The target was 2-C-methyl-D-erythritol 2,4-cyclodiphosphate synthase from Anaplasma phagocytophilum.

Target sequence: MGYLGMPFRVGMGFDVHRFTESREEGQYIPICGIKVAHTQGIVAHSDGDVALHALTDALLGCMGEGSIGQHFPNSDPQWKNASSSYFLLEAQKKAAAKSYAILNFDVTIVCEQPKIMPHVPKMKEFLSKLLDVDVSQMNIKAVTTEKLGFLGRGEGIAAHAVLMCYRV

Starting nanobody, numbered sequentially along the chain: QVQLVESGGGLVQPGGSLRLSCAASGFSLDSEDIRRTGWFRQAPGQGLEAVAAIIQVGGITYYADSVKGRFTISRDNSKNTLYLQMNSLRAEDTAVYYCAAATESVNGIFAGFDYWGQGTLVTVSS

Computed backbone of the complex, before any changes:
């Protein structure tokens, strides 16, 4: 049963990761489950997929279950280099345990580089298969900060996610 | 040819248990083309009611409120078989149970099922 008998819940997530200072050709970083070419790596304990982390937090937020860090602490060695898809699926499992399924979500990725939009079709396909959500139920977009601040200086990458669940 | 064949139905007393099986042939339950599998039921004179579903990739399960906590959906990909474990059965669980598979993601966990079995009857009676 939803809050006050309403069949919907909303959550949001935000995450940011630092890029490595070193630059190497032939590297890839994970963004929305897709390997994207970039000369810098991600500084993270998991695989550092900032968009999947934001989605995980949004889904946990729908359920009042806190944040990714409360469920998958950096101090726990079993999560070192863990796939961010695992965290997202665990959050989906928690929602399903309360009889909530994903209705729709919107992801905004914030970075100067790499360019995100060419990868969006594959990101949507990946998430559709992972979560069993139709591509029409999701949006993925990218912005820069117009070279302002640490994101504009290319020091890292951020993601916002807003997600709605419905009572099954 | 794609087929789903249910088995394991029968007569059981209230409070009893049954396990339904759904053997898939002509396709694999772990195929990338399958998005969800699930169980539906139809009581005499009633419409089709969703019972349970399991998402292919993540394995996340969903249940109708009327069965949550009593029924468990699972699958065994090595046997290409979907299961429904039914515990604490009640008279209102009496129905023909159908196995189903969905090949598309649609808006709705219990929507968009393309392939259906023939059904197996479960009767819960004293």
């Amino acid at each position: 049963m939803g809050y006050l008998g309403m069949p919907f819940r909303v959550g949001m997530g935000f995450d940011v990761h630092r890029f490595t200072e070193s630059r190497e050709e032939g590297q890839y970083i994970p963004i929305c489950g897709i390997k994207v070419a970039h000369t810098q790596g991600i500084v993270a304990h998991s695989d550092g997929d900032v968009a999947l982390h934001a989605l995980t937090d949004a889904l946990l937020g729908c359920m009042g279950e806190g944040s990714i860090g409360q469920h998958f602490p950096n101090s726990d060695p079993q999560w070192k280099n863990a796939s961010s898809s695992y965290f997202l699926l665990e959050a989906q499992k928690k929602a399903a345990a309360k009889s909530y399924a994903i209705l729709n979500f919107d992801v905004t990725i914030v970075c100067e580089q790499p360019k995100i939009m060419p990868h969006v079709p594959k990101m949507k396909e990946f998430l559709s298969k992972l979560l069993d959500v139709d591509v029409s139920q999701m949006n993925i977009k990218a912005v820069t900060t117009e070279k302002l601040g640490f994101l504009g200086r290319g020091e890292g990458i951020a993601a916002h996610a807003v997600l709605m669940c419905y009572r099954v | 040819q794609v087929q789903l064949v249910e088995s394991g139905g029968g007569l059981v007393q209230p409070g009893g248990s049954l396990r339904l099986s759904c053997a898939a042939s002509g396709f694999s339950l772990d195929s990338e083309d399958i998005r969800r599998t699930g169980w539906f039921r139809q009581a005499p004179g009633q419409g089709l009611e969703a019972v349970a579903a399991i998402i292919q990739v993540g394995g996340i399960t969903y249940y109708a409120d009327s069965v949550k906590g009593r029924f468990t959906i699972s699958r065994d990909n090595s046997k290409n078989t979907l299961y429904l474990q039914m515990n604490s059965l009640r008279a209102e669980d009496t129905a023909v149970y159908y196995c189903a598979a969905a090949t598309e993601s649609v808006n709705g966990i219990f929507a968009g099922f393309d392939y259906w079995g023939q059904g197996t009857l479960v009767t819960v009676s004293s």

All structures and binding outcomes described here were predicted computationally rather than measured.

## Variant 1: R35W/V57M

R35W/V57M was predicted to hurt binding, so the starting design remained the template, the best design so far. In CDR1, Trp35 packed on target Ser128 and Lys129, which arginine had only grazed, while Met57 in CDR2 kept valine's contacts. Binder Ser105 shifted its hydrogen bond from target Asp132 to Asp134, a possible cost that could not be assigned to either edit.

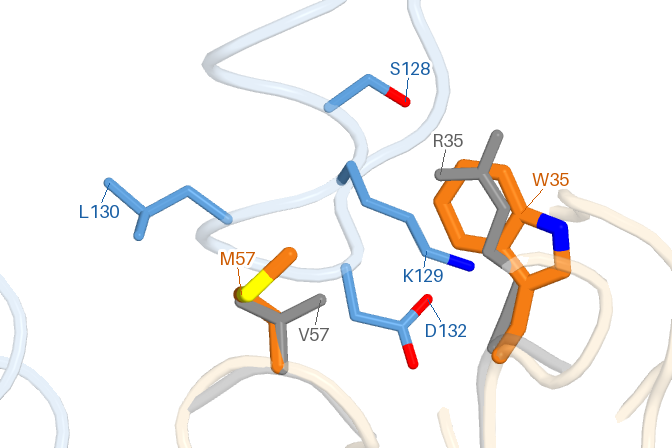
R35W/V57M beside target Ser128, Lys129, Leu130 and Asp132, with old side chains gray, new ones orange and target residues blue. Dashes in these pictures mark polar contacts in a single prediction; a bond that most other predictions lack is treated as absent in the text.

## Variant 2: N107R/I109L

The binder bearing the CDR3 edits N107R/I109L probably underperformed the template in the predictions. Arg107 lay against target Gln137, as asparagine had. Leu109 reached target Val168 but lost isoleucine's packing on Ala101 and backbone hydrogen bond to Tyr166, which may have loosened the loop from the target's strands.

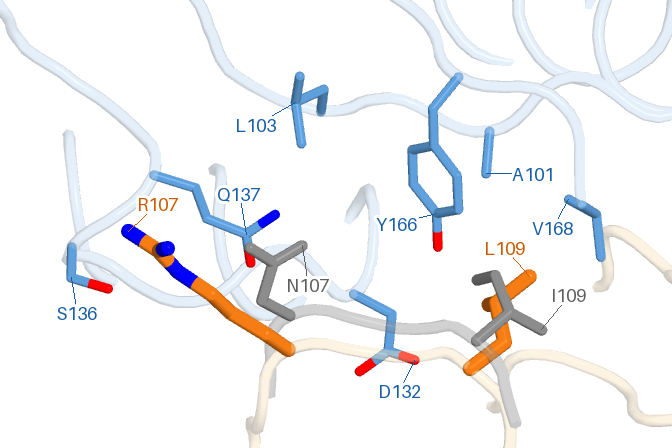
N107R/I109L with target residues including Ala101, Gln137, Tyr166 and Val168.

## Variant 3: T37M/I60T

T37M/I60T gave tighter predicted binding and was carried forward. In CDR2, Thr60 kept isoleucine's packing on Gln92 and Lys93 of a target helix and added a hydrogen bond to Gln92, while the backbone of binder Gly58 bonded to Lys93. A small hydroxyl-bearing side chain plausibly suited this polar surface. Binder position 37 made no steady contact before or after, although an indirect contribution remained possible.

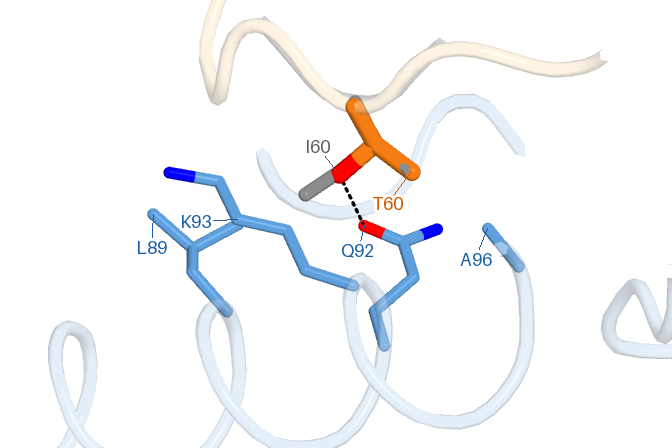
I60T beside target Leu89, Gln92, Lys93 and Ala96.

## Variant 4: E104K

E104K slightly raised the predicted affinity and joined the template. Neither glutamate nor lysine at this CDR3 position touched the target steadily, so the contacts did not explain the benefit of reversing the charge.

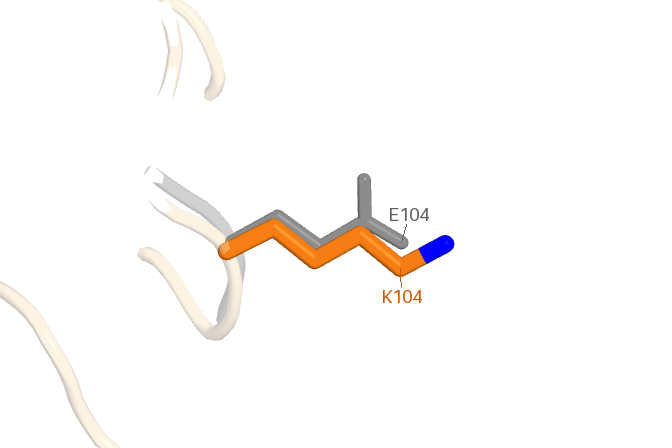
E104K, with no target residue close enough to be drawn.

## Variant 5: I55H/Y62N

Next to the template, the I55H/Y62N variant was predicted to bind about equally well and was not retained. In CDR2, Ile55 had packed on target Asp132; histidine added packing on Leu131 and hydrogen bonds to the backbone of Lys129, Leu130 and Asp132. Binder Asn62 largely gave up tyrosine's contacts with target Ala96, Ala101 and Val168. A gain at one site may have offset a loss at the other.

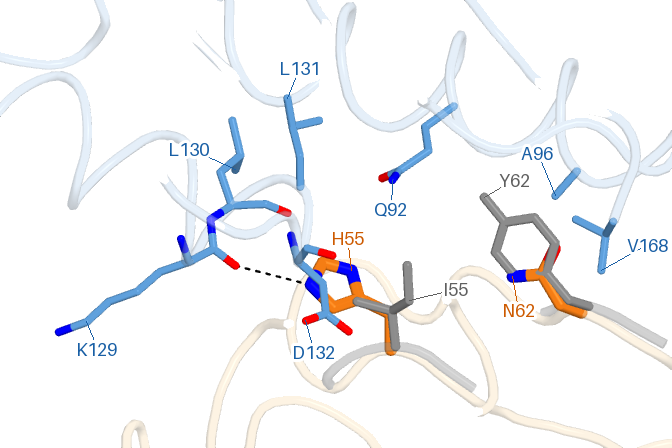
I55H/Y62N with target residues including Ala96, Lys129, Leu130, Leu131, Asp132 and Val168.

## Variant 6: S105K/F110M

Owing to S105K/F110M, the modelled complex weakened greatly. In CDR3, Ser105 had hydrogen-bonded to target Asp132 and packed on Asp132 and Val133, whereas lysine only brushed Asp134. Met110 lost phenylalanine's contact with target Val168, and the bond from binder Ile109 to target Tyr166 also disappeared. Lysine may have been too long for this acidic loop despite its complementary charge, but the two edits were not separated.

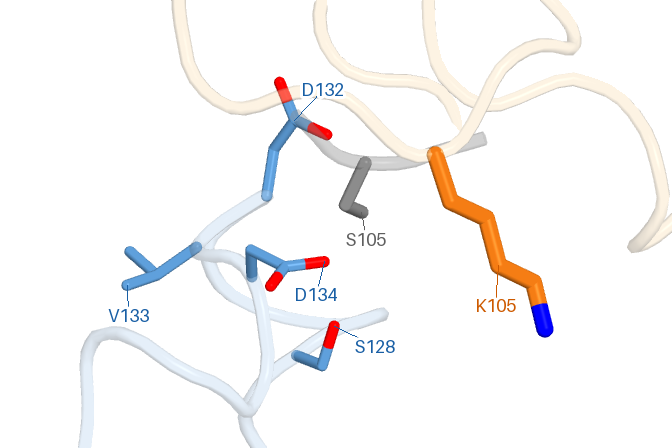
S105K beside target Ser128, Asp132, Val133 and Asp134.

## Variant 7: N107G

N107G appeared neutral for predicted binding, leaving the template unchanged. Glycine removed this CDR3 residue's hydrogen bond and packing with target Gln137. Those contacts apparently contributed little, or were balanced by new packing elsewhere, such as that of binder Ser105 on target Asp134.

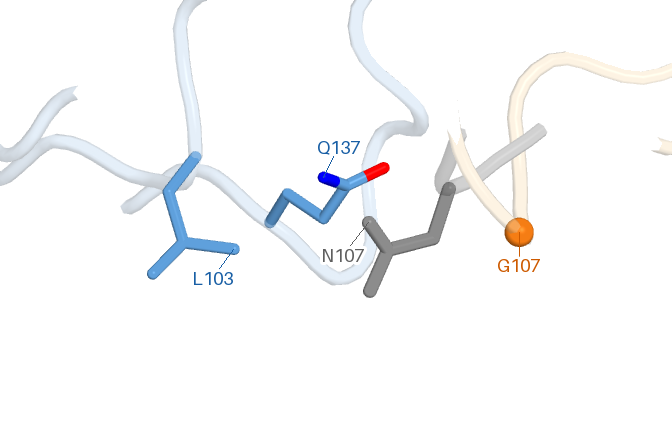
N107G near target Leu103 and Gln137.

## Variant 8: V106H/I109M

The binder bearing V106H/I109M was predicted to underperform the template. His106, like valine, made only glancing contact from CDR3. Met109 preserved the backbone bond to target Tyr166 but lost isoleucine's packing on Val168, and binder Ser105 stopped packing on target Asp132 and Val133. Either edit might have unsettled the seating of the loop.

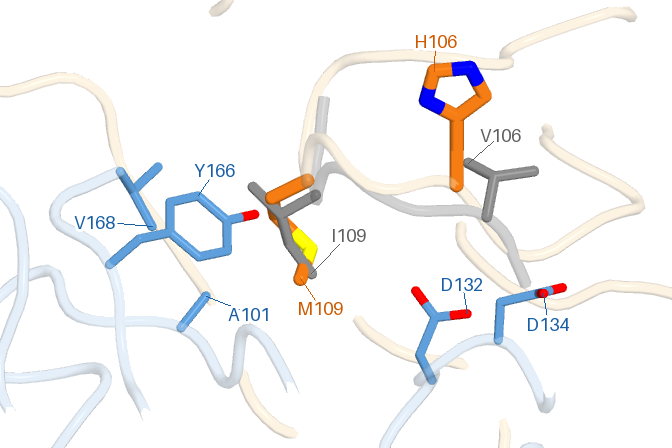
V106H/I109M with target Ala101, Asp132, Asp134, Tyr166 and Val168.

## Variant 9: G58L/S105H

G58L/S105H gave far looser predicted binding than the template. The binder could not be placed reliably, so its new contacts were unknown. Previously, the Gly58 backbone had bonded to target Lys93, and Ser105 had nestled against target Asp132 and Val133. Enlarging either small residue could have obstructed a close approach.

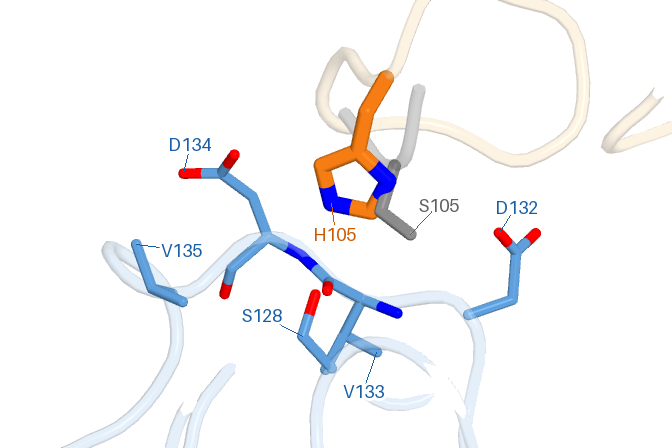
S105H with target Ser128, Asp132, Val133, Asp134 and Val135.

## Variant 10: N107A

N107A left the predicted affinity essentially unchanged and was set aside. Alanine still packed on target Gln137 but could not form asparagine's hydrogen bond. Together with the glycine variant, this suggested that the bond was dispensable, as polar contacts that compete with water often are.

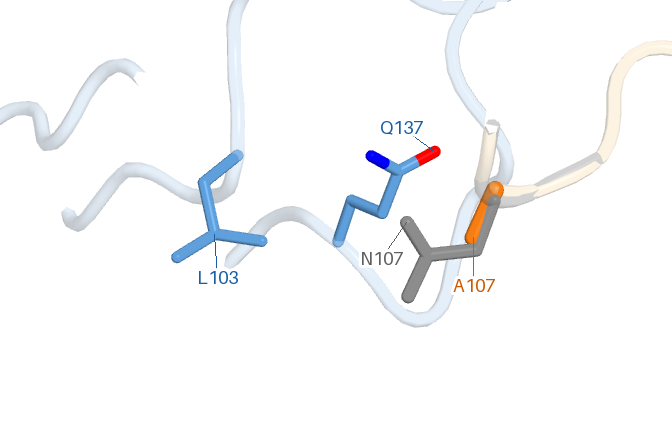
N107A near target Leu103 and Gln137.

## Variant 11: S105T

Compared with the template, the S105T variant was predicted to bind worse. Threonine retained serine's hydrogen bond to target Asp132 and extended its packing to Asp134. However, binder Gly58 lost its bond to target Lys93, and binder Asn107 left target Gln137. Similar losses had been tolerated with N107G, so they were an incomplete explanation; the extra methyl group may have fitted poorly against the target loop.

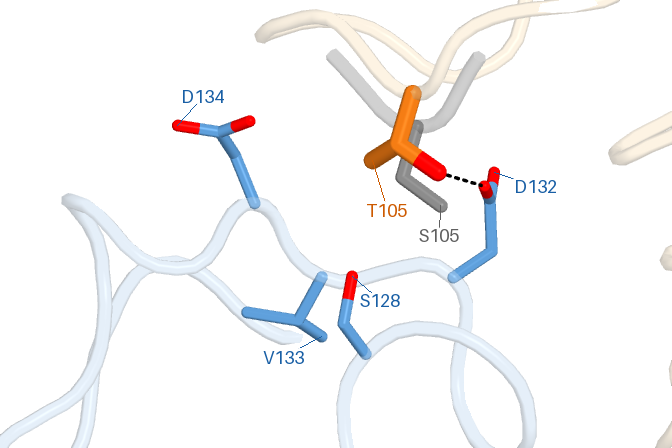
S105T beside target Ser128, Asp132, Val133 and Asp134.

## Variant 12: Y62L

With Y62L, the modelled complex stayed about as strong as before, and the template kept its tyrosine. Leucine maintained packing on target Ala96 and Val168 while exchanging Ala101 for Ser99. This largely nonpolar patch seemed to accept an aliphatic side chain as readily as an aromatic ring.

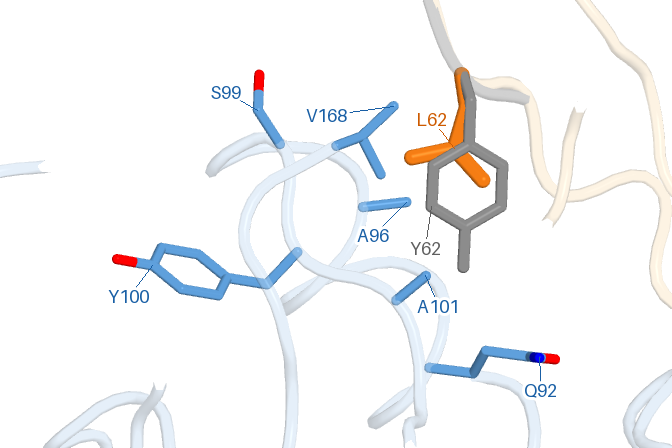
Y62L with target residues including Ala96, Ser99, Ala101 and Val168.

## Variant 13: I55Y/V106Y

I55Y/V106Y was predicted to impair binding. Tyr55 reached beyond isoleucine's contact with target Asp132 to Gln92 and Leu131, while binder position 106 remained peripheral. Meanwhile, binder Thr60 and Ser105 lost packing on target Gln92 and Asp132, respectively. The added bulk may have created contacts at the expense of neighbouring ones.

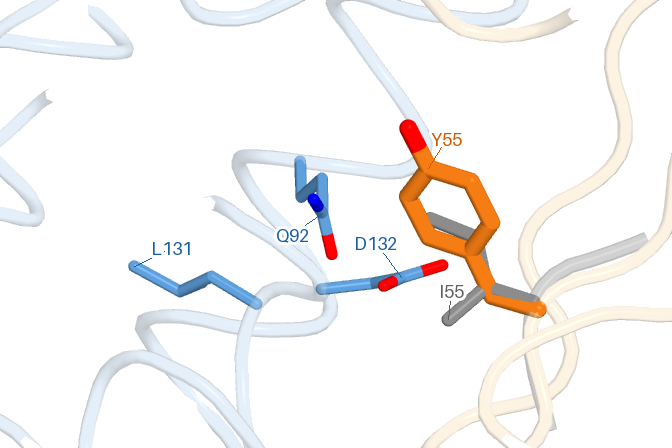
I55Y beside target Gln92, Leu131 and Asp132.

## Variant 14: E32D

The binder bearing E32D performed like the template in the predictions and was not adopted. Both acidic side chains at this CDR1 position made only marginal contact with target Lys129, so shortening the residue while conserving its charge presumably sacrificed little.

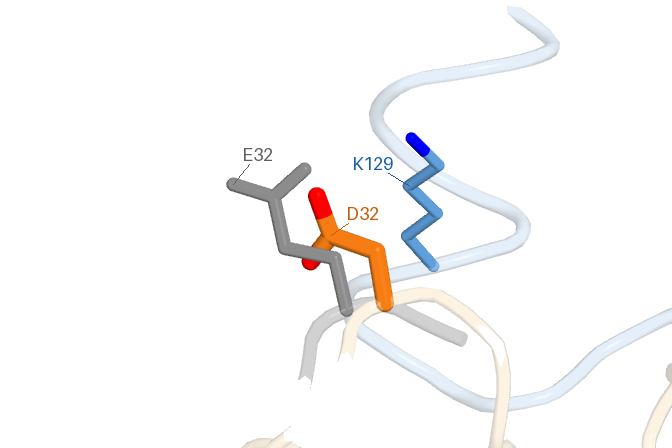
E32D near target Lys129.

## Variant 15: I55Q/N107G

I55Q/N107G was predicted to bind more tightly than the template, and both edits were carried forward. Gln55 kept isoleucine's packing on target Asp132 and added a hydrogen bond to Gln92, while binder Gly107 relinquished target Gln137. Because N107G alone had been neutral on the same template, the gain most likely came from glutamine, whose flexible amide appeared to suit these polar neighbours.

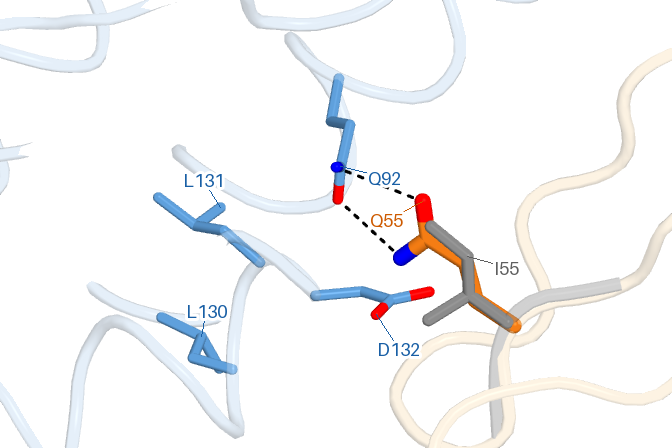
I55Q beside target Gln92, Leu130, Leu131 and Asp132.

## Variant 16: R36I/T60K

R36I/T60K sharply lowered the predicted affinity, and no dependable binding arrangement emerged. Isoleucine removed the CDR1 charge that had formed a salt bridge with target Asp132. Lysine replaced the compact Thr60, which had packed on target Gln92 and Lys93, and may have introduced crowding or repulsion from Lys93. Either change could have accounted for the decline.

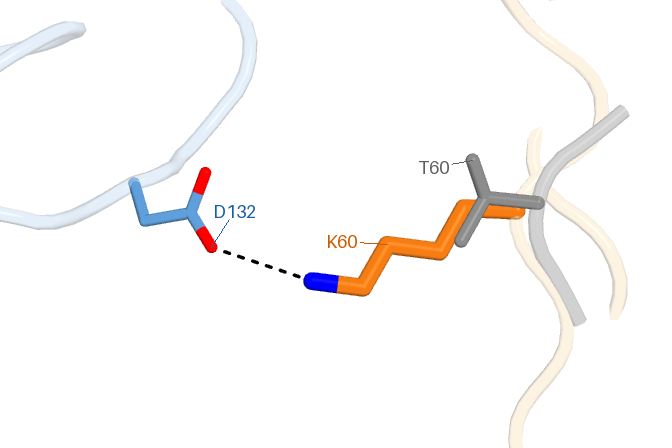
T60K, with the old binder laid onto the new pose and target Asp132 drawn.

## The resulting design and the target's preferences

The best design overall was variant 15, which carried T37M/I55Q/I60T/E104K/N107G. It was predicted to bind far better than the starting nanobody, through a confidently modelled interface.

Final sequence: QVQLVESGGGLVQPGGSLRLSCAASGFSLDSEDIRRMGWFRQAPGQGLEAVAAIQQVGGTTYYADSVKGRFTISRDNSKNTLYLQMNSLRAEDTAVYYCAAATKSVGGIFAGFDYWGQGTLVTVSS

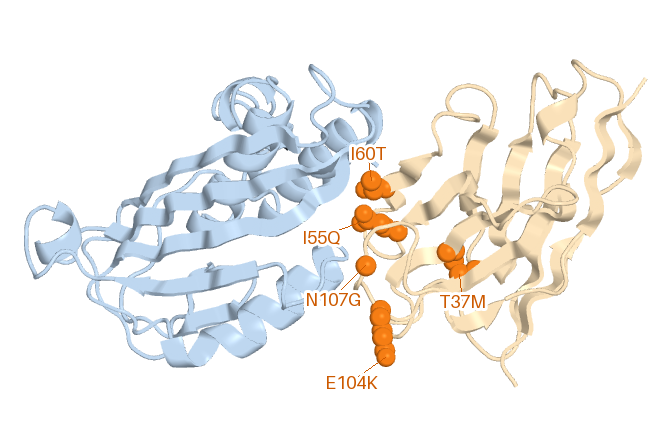
The whole final complex, with the target pale blue, the binder pale orange and side chains that differ from the start as orange spheres.

The predictions favored a binder that surrounded target Asp132, with a salt bridge from Arg36, a hydrogen bond from the small Ser105 and packing from Gln55. Beside target Gln92 and Lys93, they favored uncharged polar residues, glutamine at binder position 55 and threonine at 60, with Gly58 supplying a backbone bond. Hydrophobic binder residues covered target Val168, with tyrosine or leucine at 62 and phenylalanine at 110, while Ile109 bonded through its backbone to target Tyr166. Further polar contacts joined binder Glu32 and Arg35 to target Lys129 and Ser128, and the unedited framework residues Asp65 and Lys68 to target Arg167 and Ser99, respectively.

Binder position 107 tolerated small residues, position 32 accepted either acid, and lysine was slightly preferred at 104. The predictions disfavored every variant that enlarged Ser105, replaced Ile109 or placed an aromatic ring at 106, as well as those that altered Arg35, Arg36 or Gly58. Of these liabilities, only enlargement of Ser105 was isolated by a single edit, and there one added methyl group was enough to weaken predicted binding.